Designing a minibinder for adenine phosphoribosyltransferase

Our target is a bacterial adenine phosphoribosyltransferase, an enzyme of purine salvage. The site combines a beta strand, the loop leading into it and a nearby helix.

Here is the target: MDYSKYIGVTPDFPKKGISFKDISPLLRNPEAFRACIKEMAQKAKKFNPTVLCGPESRAFIFGAALAYEMGIGFVMARKAGKLPGVTFKTTYQLEYGTATLEVPAASFKSGDRVLMIDDLMATGGSFAALKSLIESAGGTPVGALCFINLKELHGEKAFNLPFESLIDLSDN

And here is our starting binder, 65 residues long: QRDLSFEEMEQILLKIAARRKGYKVVRVEFHEKRDGRRRSRTVTVYLENPNGKPVELSLRLDFDP

Modelled complex:
Amino acid sequence: MDYSKYIGVTPDFPKKGISFKDISPLLRNPEAFRACIKEMAQKAKKFNPTVLCGPESRAFIFGAALAYEMGIGFVMARKAGKLPGVTFKTTYQLEYGTATLEVPAASFKSGDRVLMIDDLMATGGSFAALKSLIESAGGTPVGALCFINLKELHGEKAFNLPFESLIDLSDN
Amino acid sequence: QRDLSFEEMEQILLKIAARRKGYKVVRVEFHEKRDGRRRSRTVTVYLENPNGKPVELSLRLDFDP
């Protein structure tokens, strides 16, 4: 299936120089979304994960659907202040500012093999931060899988783990 | 639900931190927020992982009067 026809592109959003990749047409099309999840699940099997983990917000859509398809669990990495209880947090650099992610300290069991999930890979900063959180919380990060890779940005170099994507798009 | 002191919250976090091999405690901070309707206490243990990268371990408790 050509998934690129279900992805909207809005230039200069939310800021000048950014090409926003809009997954709303994919999510609204039940055949395309279902096919996308099944194909991502096949790629995920290569990592032999016991649990998935993804950052707030758009990653939750893919992470939850993948976890359901695969019959395993999903851990939310949330923005600061969104989780109760004991959490691990890390702050990472964005092009404009910083972001903070946190996970419950009890998110992972000994021996958990954690596959990191996102909708889109750009610089790899969110995956690098997520890798650090997973390790701190006692899990073993085994790789990353995303729907869209912006291949010109070479984001896989940020975290030194196996990486797969479903499609490659231009940053433009 | 018991009302935990800052010291009790700190001890919970330090026990968790001690289980992470190669992590170092850098500092501990205590923060209390009040807005007249809600209160919260937060304890944050600032850590360095084995690669020297900063990580935080925190506990926030919210209180209803």

The binder's third strand pairs with the target's strand, with backbone hydrogen bonds from Glu56 to target Lys89 and from Ser58 to target Thr87. Its first helix lies against target Val86 and Phe88, and Arg20 and Tyr23, in a binder loop, reach Ser136 on the target's helix.

Every structure and binding outcome here is a prediction, with no experimental measurement behind it. Each trial puts mutations into the best binder so far, which we call the reference.

Trial 1. A note on p.Leu59Tyr: it leaves predicted affinity about as it is. On the pairing strand, tyrosine covers target Gly85 and Val86 just as leucine does. Binder Arg60 gains a backbone hydrogen bond to Gly85, while Ile16 and Leu57 lose touch with Val86, so gains and losses may cancel. We keep the reference.

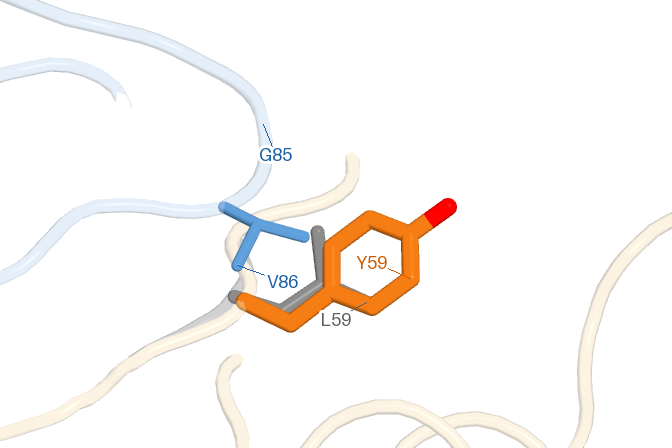
Here is p.Leu59Tyr by target Gly85 and Val86, with the old side chain gray, the new one orange and target residues blue. Dashes in these pictures mark polar contacts in a single prediction; the description keeps to bonds found in a majority of the models.

Trial 2. The thing to know about p.Leu13Phe, p.Pro54Glu and p.Leu59Phe is that together they greatly weaken the predicted interaction. No reliable binding pose emerges. In the reference, both leucines rest on target Val86, and Pro54 grazes target Thr90. Two rings might crowd that valine, but we cannot separate the three effects.

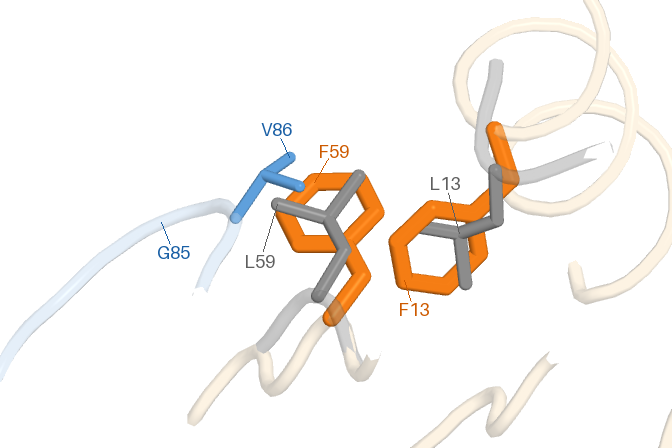
We see p.Leu59Phe and p.Leu13Phe near target Gly85 and Val86.

Trial 3. Given p.Leu57Arg, we would expect much diminished binding. Leu57, midway along the pairing strand, sits against target Val86 and Phe88, and with arginine the model cannot place the binder confidently. Burying a charge against those hydrophobic side chains is probably costly.

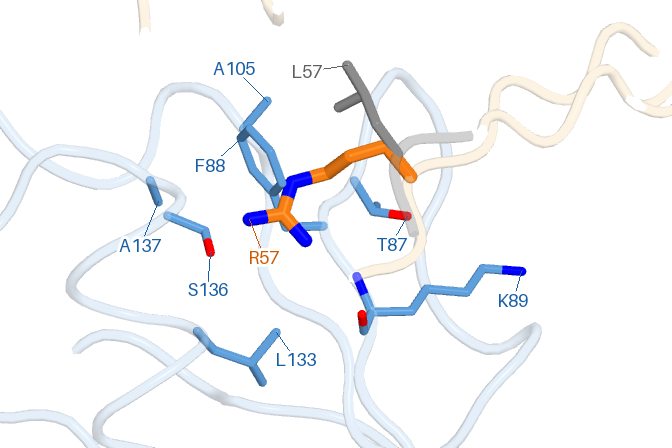
The p.Leu57Arg variant is laid onto the reference pose, near target Phe88, Leu133 and Ser136.

Trial 4. Take p.Lys53Leu, p.Leu57Ala and p.Arg60Met: predicted affinity falls sharply, and the pose becomes uncertain. In the reference, Lys53 has no steady target contact and Arg60 only brushes target Gly81 and Gly85. Our suspect is alanine, likely too short to replace leucine against target Val86 and Phe88, though it is not tested alone.

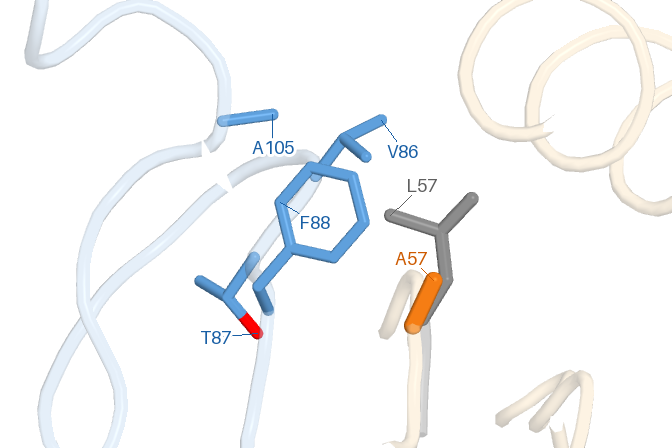
This is p.Leu57Ala near target Val86 and Phe88.

Trial 5. What to know about p.Arg20His, p.Leu57Gln and p.Arg60His is that they weaken the modelled interaction severely, leaving no dependable pose. Arg20 normally lies against target Phe88 and Ala137 and hydrogen-bonds to the Ser136 backbone. Histidine may fall short of that reach, and glutamine brings polarity to Leu57's hydrophobic spot. Any of the three could contribute.

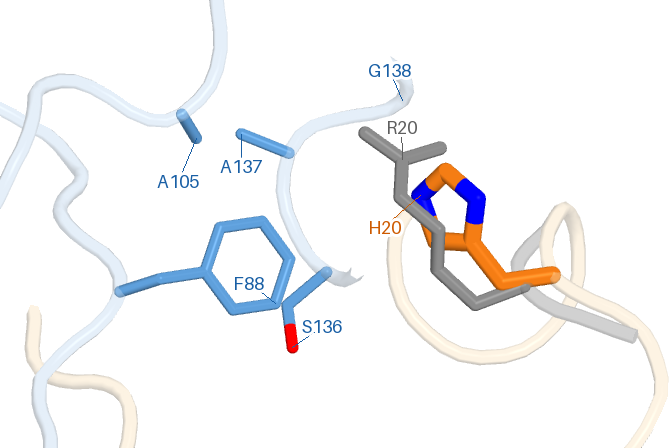
With the variant laid onto the reference pose, p.Arg20His appears near target Phe88, Ser136 and Ala137.

Trial 6. Given p.Glu56Gln, p.Ser58Gln and p.Leu59Glu, expected binding is far poorer, with no trustworthy pose. This set removes a negative charge beside target Lys89, lengthens the side chain opposite Thr87, and puts a charge where leucine covers Val86. The last looks chemically least suitable, but that is inference.

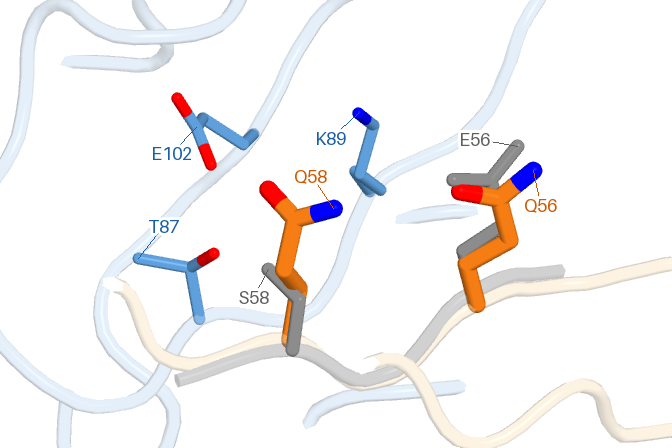
We see p.Ser58Gln and p.Glu56Gln by target Thr87, Lys89 and Glu102.

Trial 7. A note on p.Ile16Thr: it lowers predicted affinity. Isoleucine, on the first helix, touches both target Val86 and Phe88; the smaller, more polar threonine keeps only Val86. Binder Tyr23 also loses its packing and one hydrogen bond at target Ser136. New contacts, binder Val55 with Ser136 and Glu56 with target Lys89, apparently do not compensate.

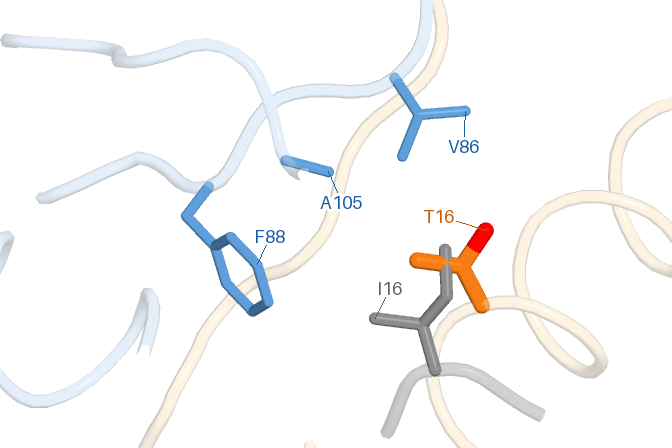
Here is p.Ile16Thr beside target Val86 and Phe88.

Trial 8. The thing about p.Lys53Pro, p.Val55Met and p.Glu56Phe is that they greatly weaken the computed interaction. The binder finds no convincing placement. In the reference, Val55 skims target Phe88, Lys89 and Ser136, and Glu56 pairs with Lys89. Proline may distort the strand, or the larger side chains may fit poorly; we cannot tell which.

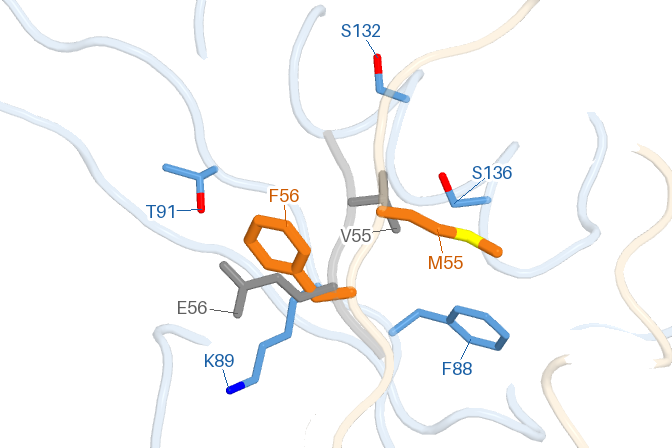
This view has p.Glu56Phe and p.Val55Met near target Phe88, Lys89 and Ser136.

Trial 9. Given p.Ile12Thr, p.Leu57Met and p.Leu59Phe, the model expects diminished binding. Position 12 still only grazes target Val86, and Phe59 retains leucine's contacts. Met57 keeps target Phe88 but loses Val86, and binder Tyr23 lets go of target Ser136. Those losses may outweigh new contacts at binder positions 55, 56 and 58, though no single mutation can be blamed.

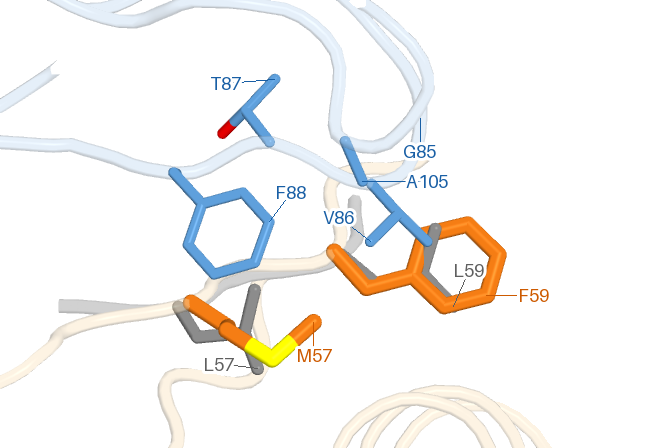
We see p.Leu57Met and p.Leu59Phe by target Gly85, Val86 and Phe88.

Trial 10. Take p.Ser58Thr: predicted affinity drops. Threonine keeps the backbone bond to target Thr87 but loses serine's packing on Lys89, while binder Glu56 gains packing and a salt bridge with that lysine. These contacts do not clearly explain the drop.

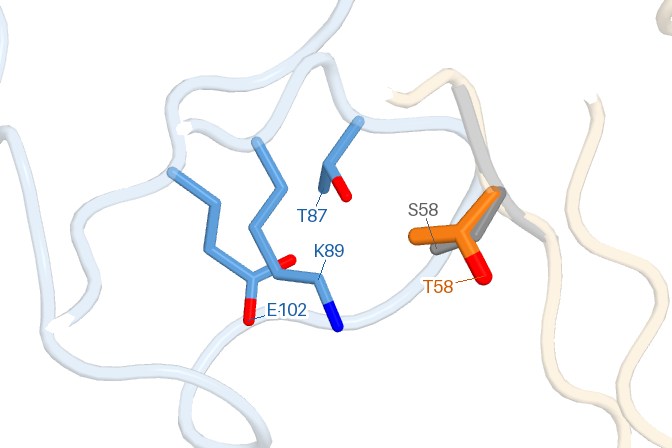
Here is p.Ser58Thr near target Thr87, Lys89 and Glu102.

Trial 11. What to know about p.Arg20Ser, p.Ser58Lys and p.Arg60His is that they weaken the predicted interaction drastically, and no clear pose remains. Serine probably cannot span Arg20's distance to the target helix, and Lys58 would put positive charge beside target Lys89. Both are plausible costs, and neither is isolated.

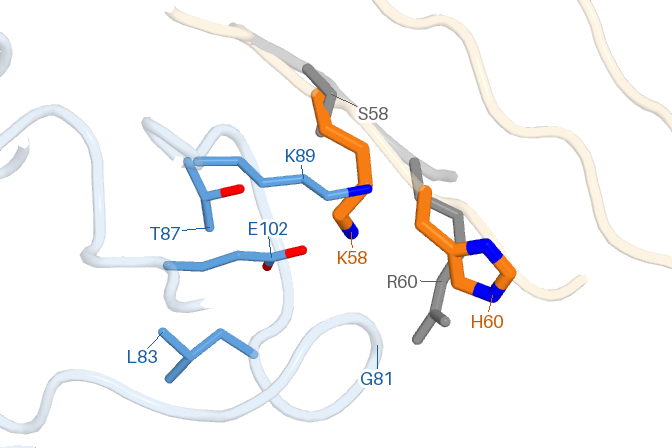
This is p.Ser58Lys with p.Arg60His, near target Thr87, Lys89 and Glu102.

Trial 12. Given p.Leu59Pro, expected binding is greatly diminished. Leucine's contact with target Gly85 and Val86 gives way to an unresolved pose. Since tyrosine is tolerated here, the likely trouble is the backbone: proline lacks an amide hydrogen and fits a regular strand poorly.

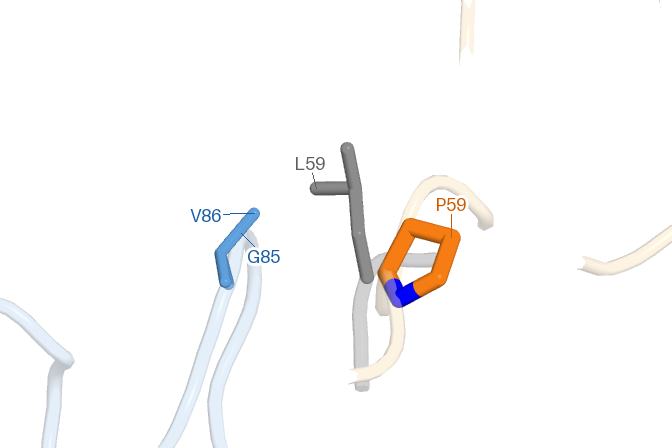
We see p.Leu59Pro beside target Gly85 and Val86.

Trial 13. A note on p.Ser58His: it cuts predicted affinity sharply, with no reliable pose to inspect. Serine sits close against target Thr87 and Lys89, and a ring may be too bulky there for the strands to pair.

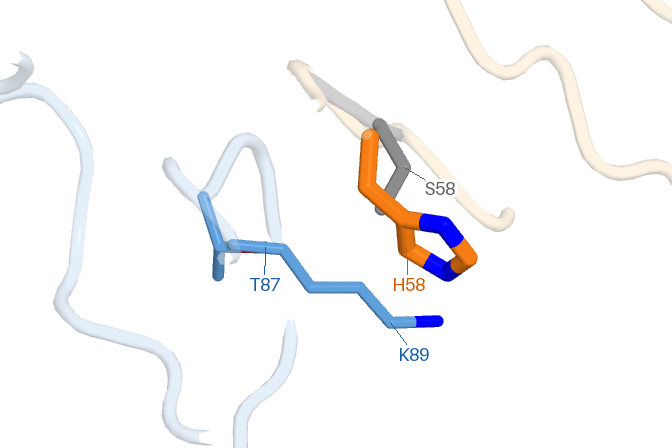
Here is p.Ser58His by target Thr87 and Lys89.

Trial 14. The thing to know about p.Ile12Leu, p.Val55Gln and p.Arg60Tyr is that they greatly weaken the modelled interaction. The placement becomes uncertain, although all three original residues touch the target only lightly. Polar glutamine may be unwelcome near target Phe88, but the contacts do not settle it.

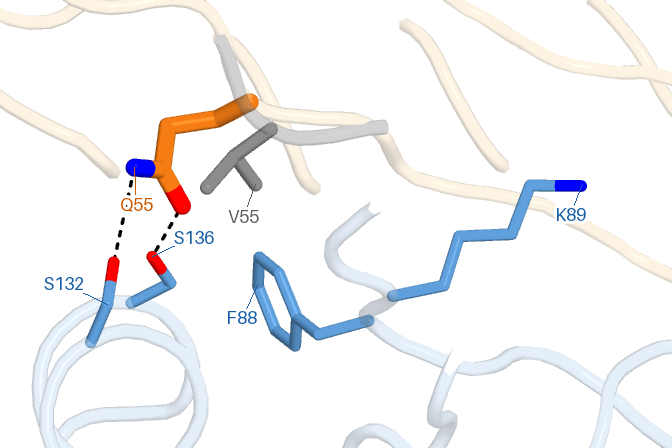
This view has p.Val55Gln near target Phe88, Lys89, Ser132 and Ser136.

Trial 15. Given p.Arg20Ala, we would expect far weaker binding, and no credible pose survives. Here the loop arginine is changed alone. Its long chain packs on target Phe88 and Ala137, and it hydrogen-bonds to the Ser136 backbone. A methyl group probably replaces neither job.

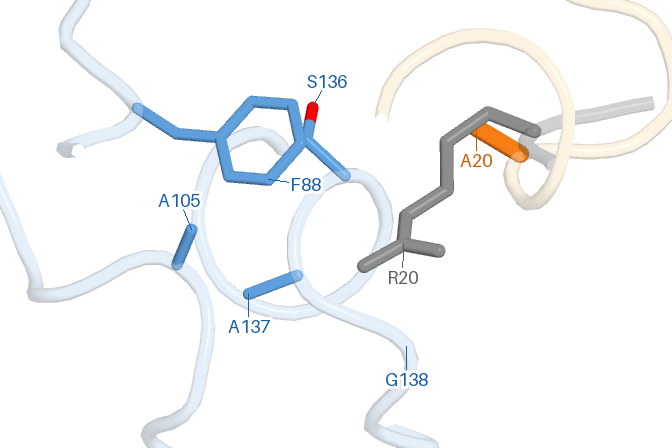
We see p.Arg20Ala near target Phe88, Ser136 and Ala137.

Trial 16. Take p.Val55Ile: it improves predicted affinity. Where valine only skims the surface, isoleucine packs against target Phe88 and Ser132, and binder Ser58 gains another hydrogen bond to Thr87. One extra carbon seems to fill space between the target's strand and helix, while keeping the branched shape that suits a strand. This becomes the reference.

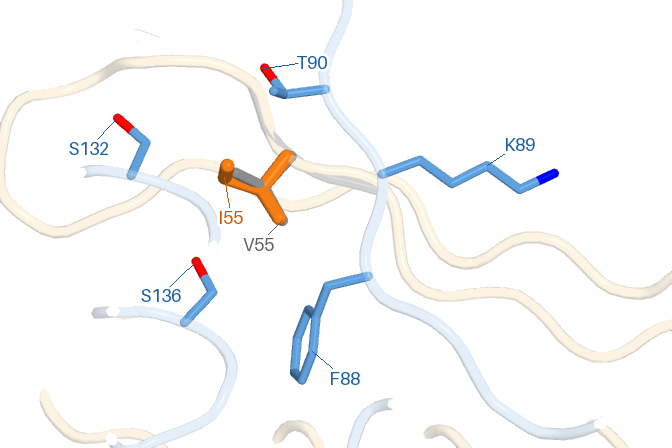
Here is p.Val55Ile among target Phe88, Lys89, Ser132 and Ser136.

Trial 17. What to know about p.Arg20Ile, p.Pro54Leu and p.Glu56Lys is that they weaken the predicted interaction severely, leaving the pose undetermined. Isoleucine cannot make arginine's side-chain hydrogen bond to target Ser136, and Lys56 may repel target Lys89. Pro54 has little contact to lose, but the effects remain entangled.

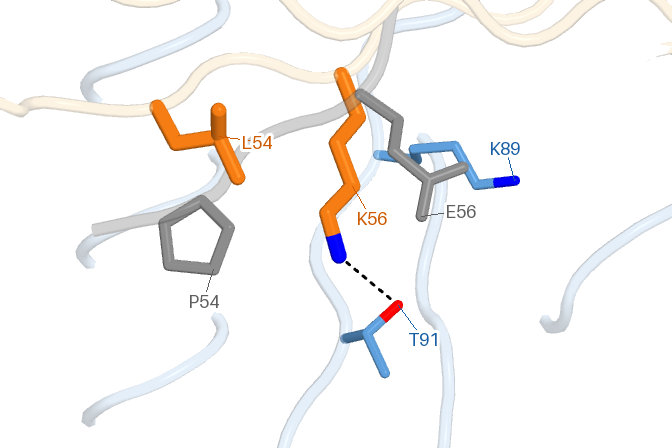
This is p.Glu56Lys with p.Pro54Leu, near target Lys89 and Thr91.

Trial 18. Given p.Ser58Val, p.Leu59Tyr and p.Leu61Asn, the model expects improved binding. Val58 keeps the backbone bond to target Thr87 and trades serine's other hydrogen bonds for packing on Lys89, which gains a salt bridge from binder Glu56. Tyr59 covers target Gly85 and Val86, and binder Arg60 again bonds to the Gly85 backbone, extending the pairing. Position 61 has no steady contact either way. Tyrosine alone was neutral earlier, so we credit the set, which joins Ile55 in the new reference.

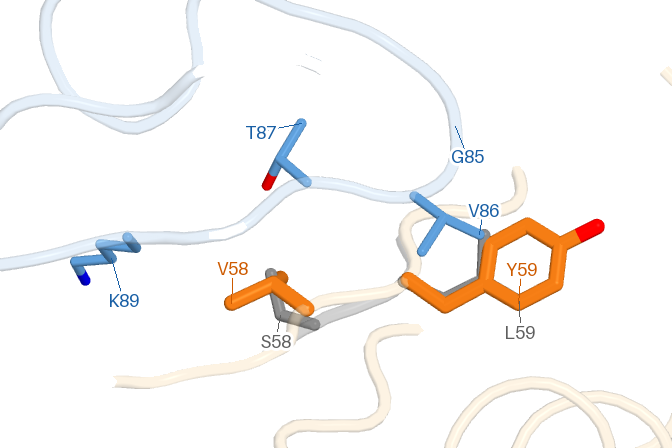
We see p.Ser58Val and p.Leu59Tyr along target Gly85, Val86, Thr87 and Lys89.

Trial 19. A note on p.Ile55Ser: it lowers predicted affinity greatly. In this reference, isoleucine packs on target Lys89 and Ser136. Serine touches Ser136 and bonds to its backbone, but loses Lys89. Binder Arg20 and Tyr23 give up contacts with Ser136 and bond to the target backbone elsewhere, Arg20 at Ala105 and Ala137, Tyr23 at Gly138. New hydrogen bonds seem a poor substitute for hydrophobic bulk here.

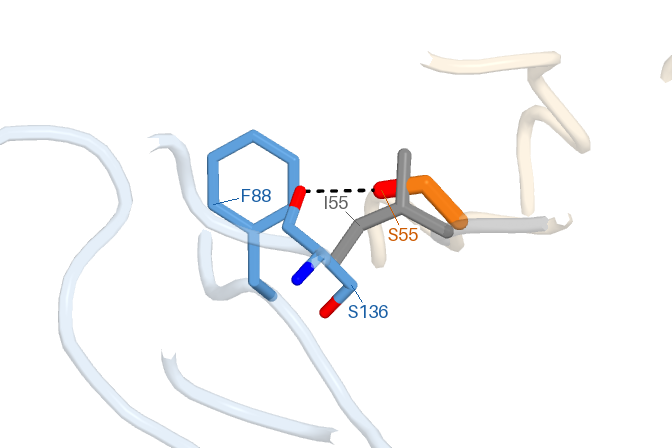
With the old binder laid onto the new pose, p.Ile55Ser appears by target Phe88 and Ser136.

The best design is therefore that of trial 18, carrying p.Val55Ile, p.Ser58Val, p.Leu59Tyr and p.Leu61Asn. It is predicted to bind far better than the start, with a confidently modelled interface.

Its sequence is: QRDLSFEEMEQILLKIAARRKGYKVVRVEFHEKRDGRRRSRTVTVYLENPNGKPIELVYRNDFDP

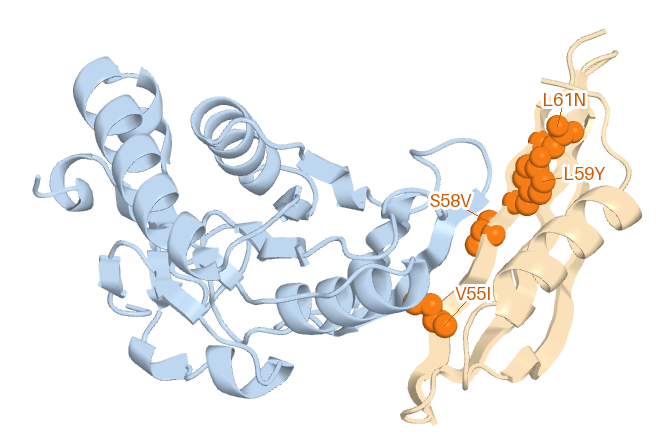
The whole final complex has the target pale blue, the binder pale orange and the changed side chains as orange spheres.

So what does this target want? The predictions favor a regular binder strand whose backbone at 56, 58 and 60 pairs with target Lys89, Thr87 and Gly85. Around target Val86 and Phe88 they favor hydrophobic cover from Leu13, Ile16, Leu57 and a leucine or tyrosine at 59. Position 55 does best with isoleucine, and the long Arg20, alongside Tyr23, holds target Ser136. In the best combination, a compact Val58 rests on Lys89, while Glu56 and Arg60 form salt bridges with target Lys89 and Glu102.

The predictions argue against charge at 57, small polar residues at 16 or 55, proline at 59, histidine or even threonine at 58, and cutting Arg20 short.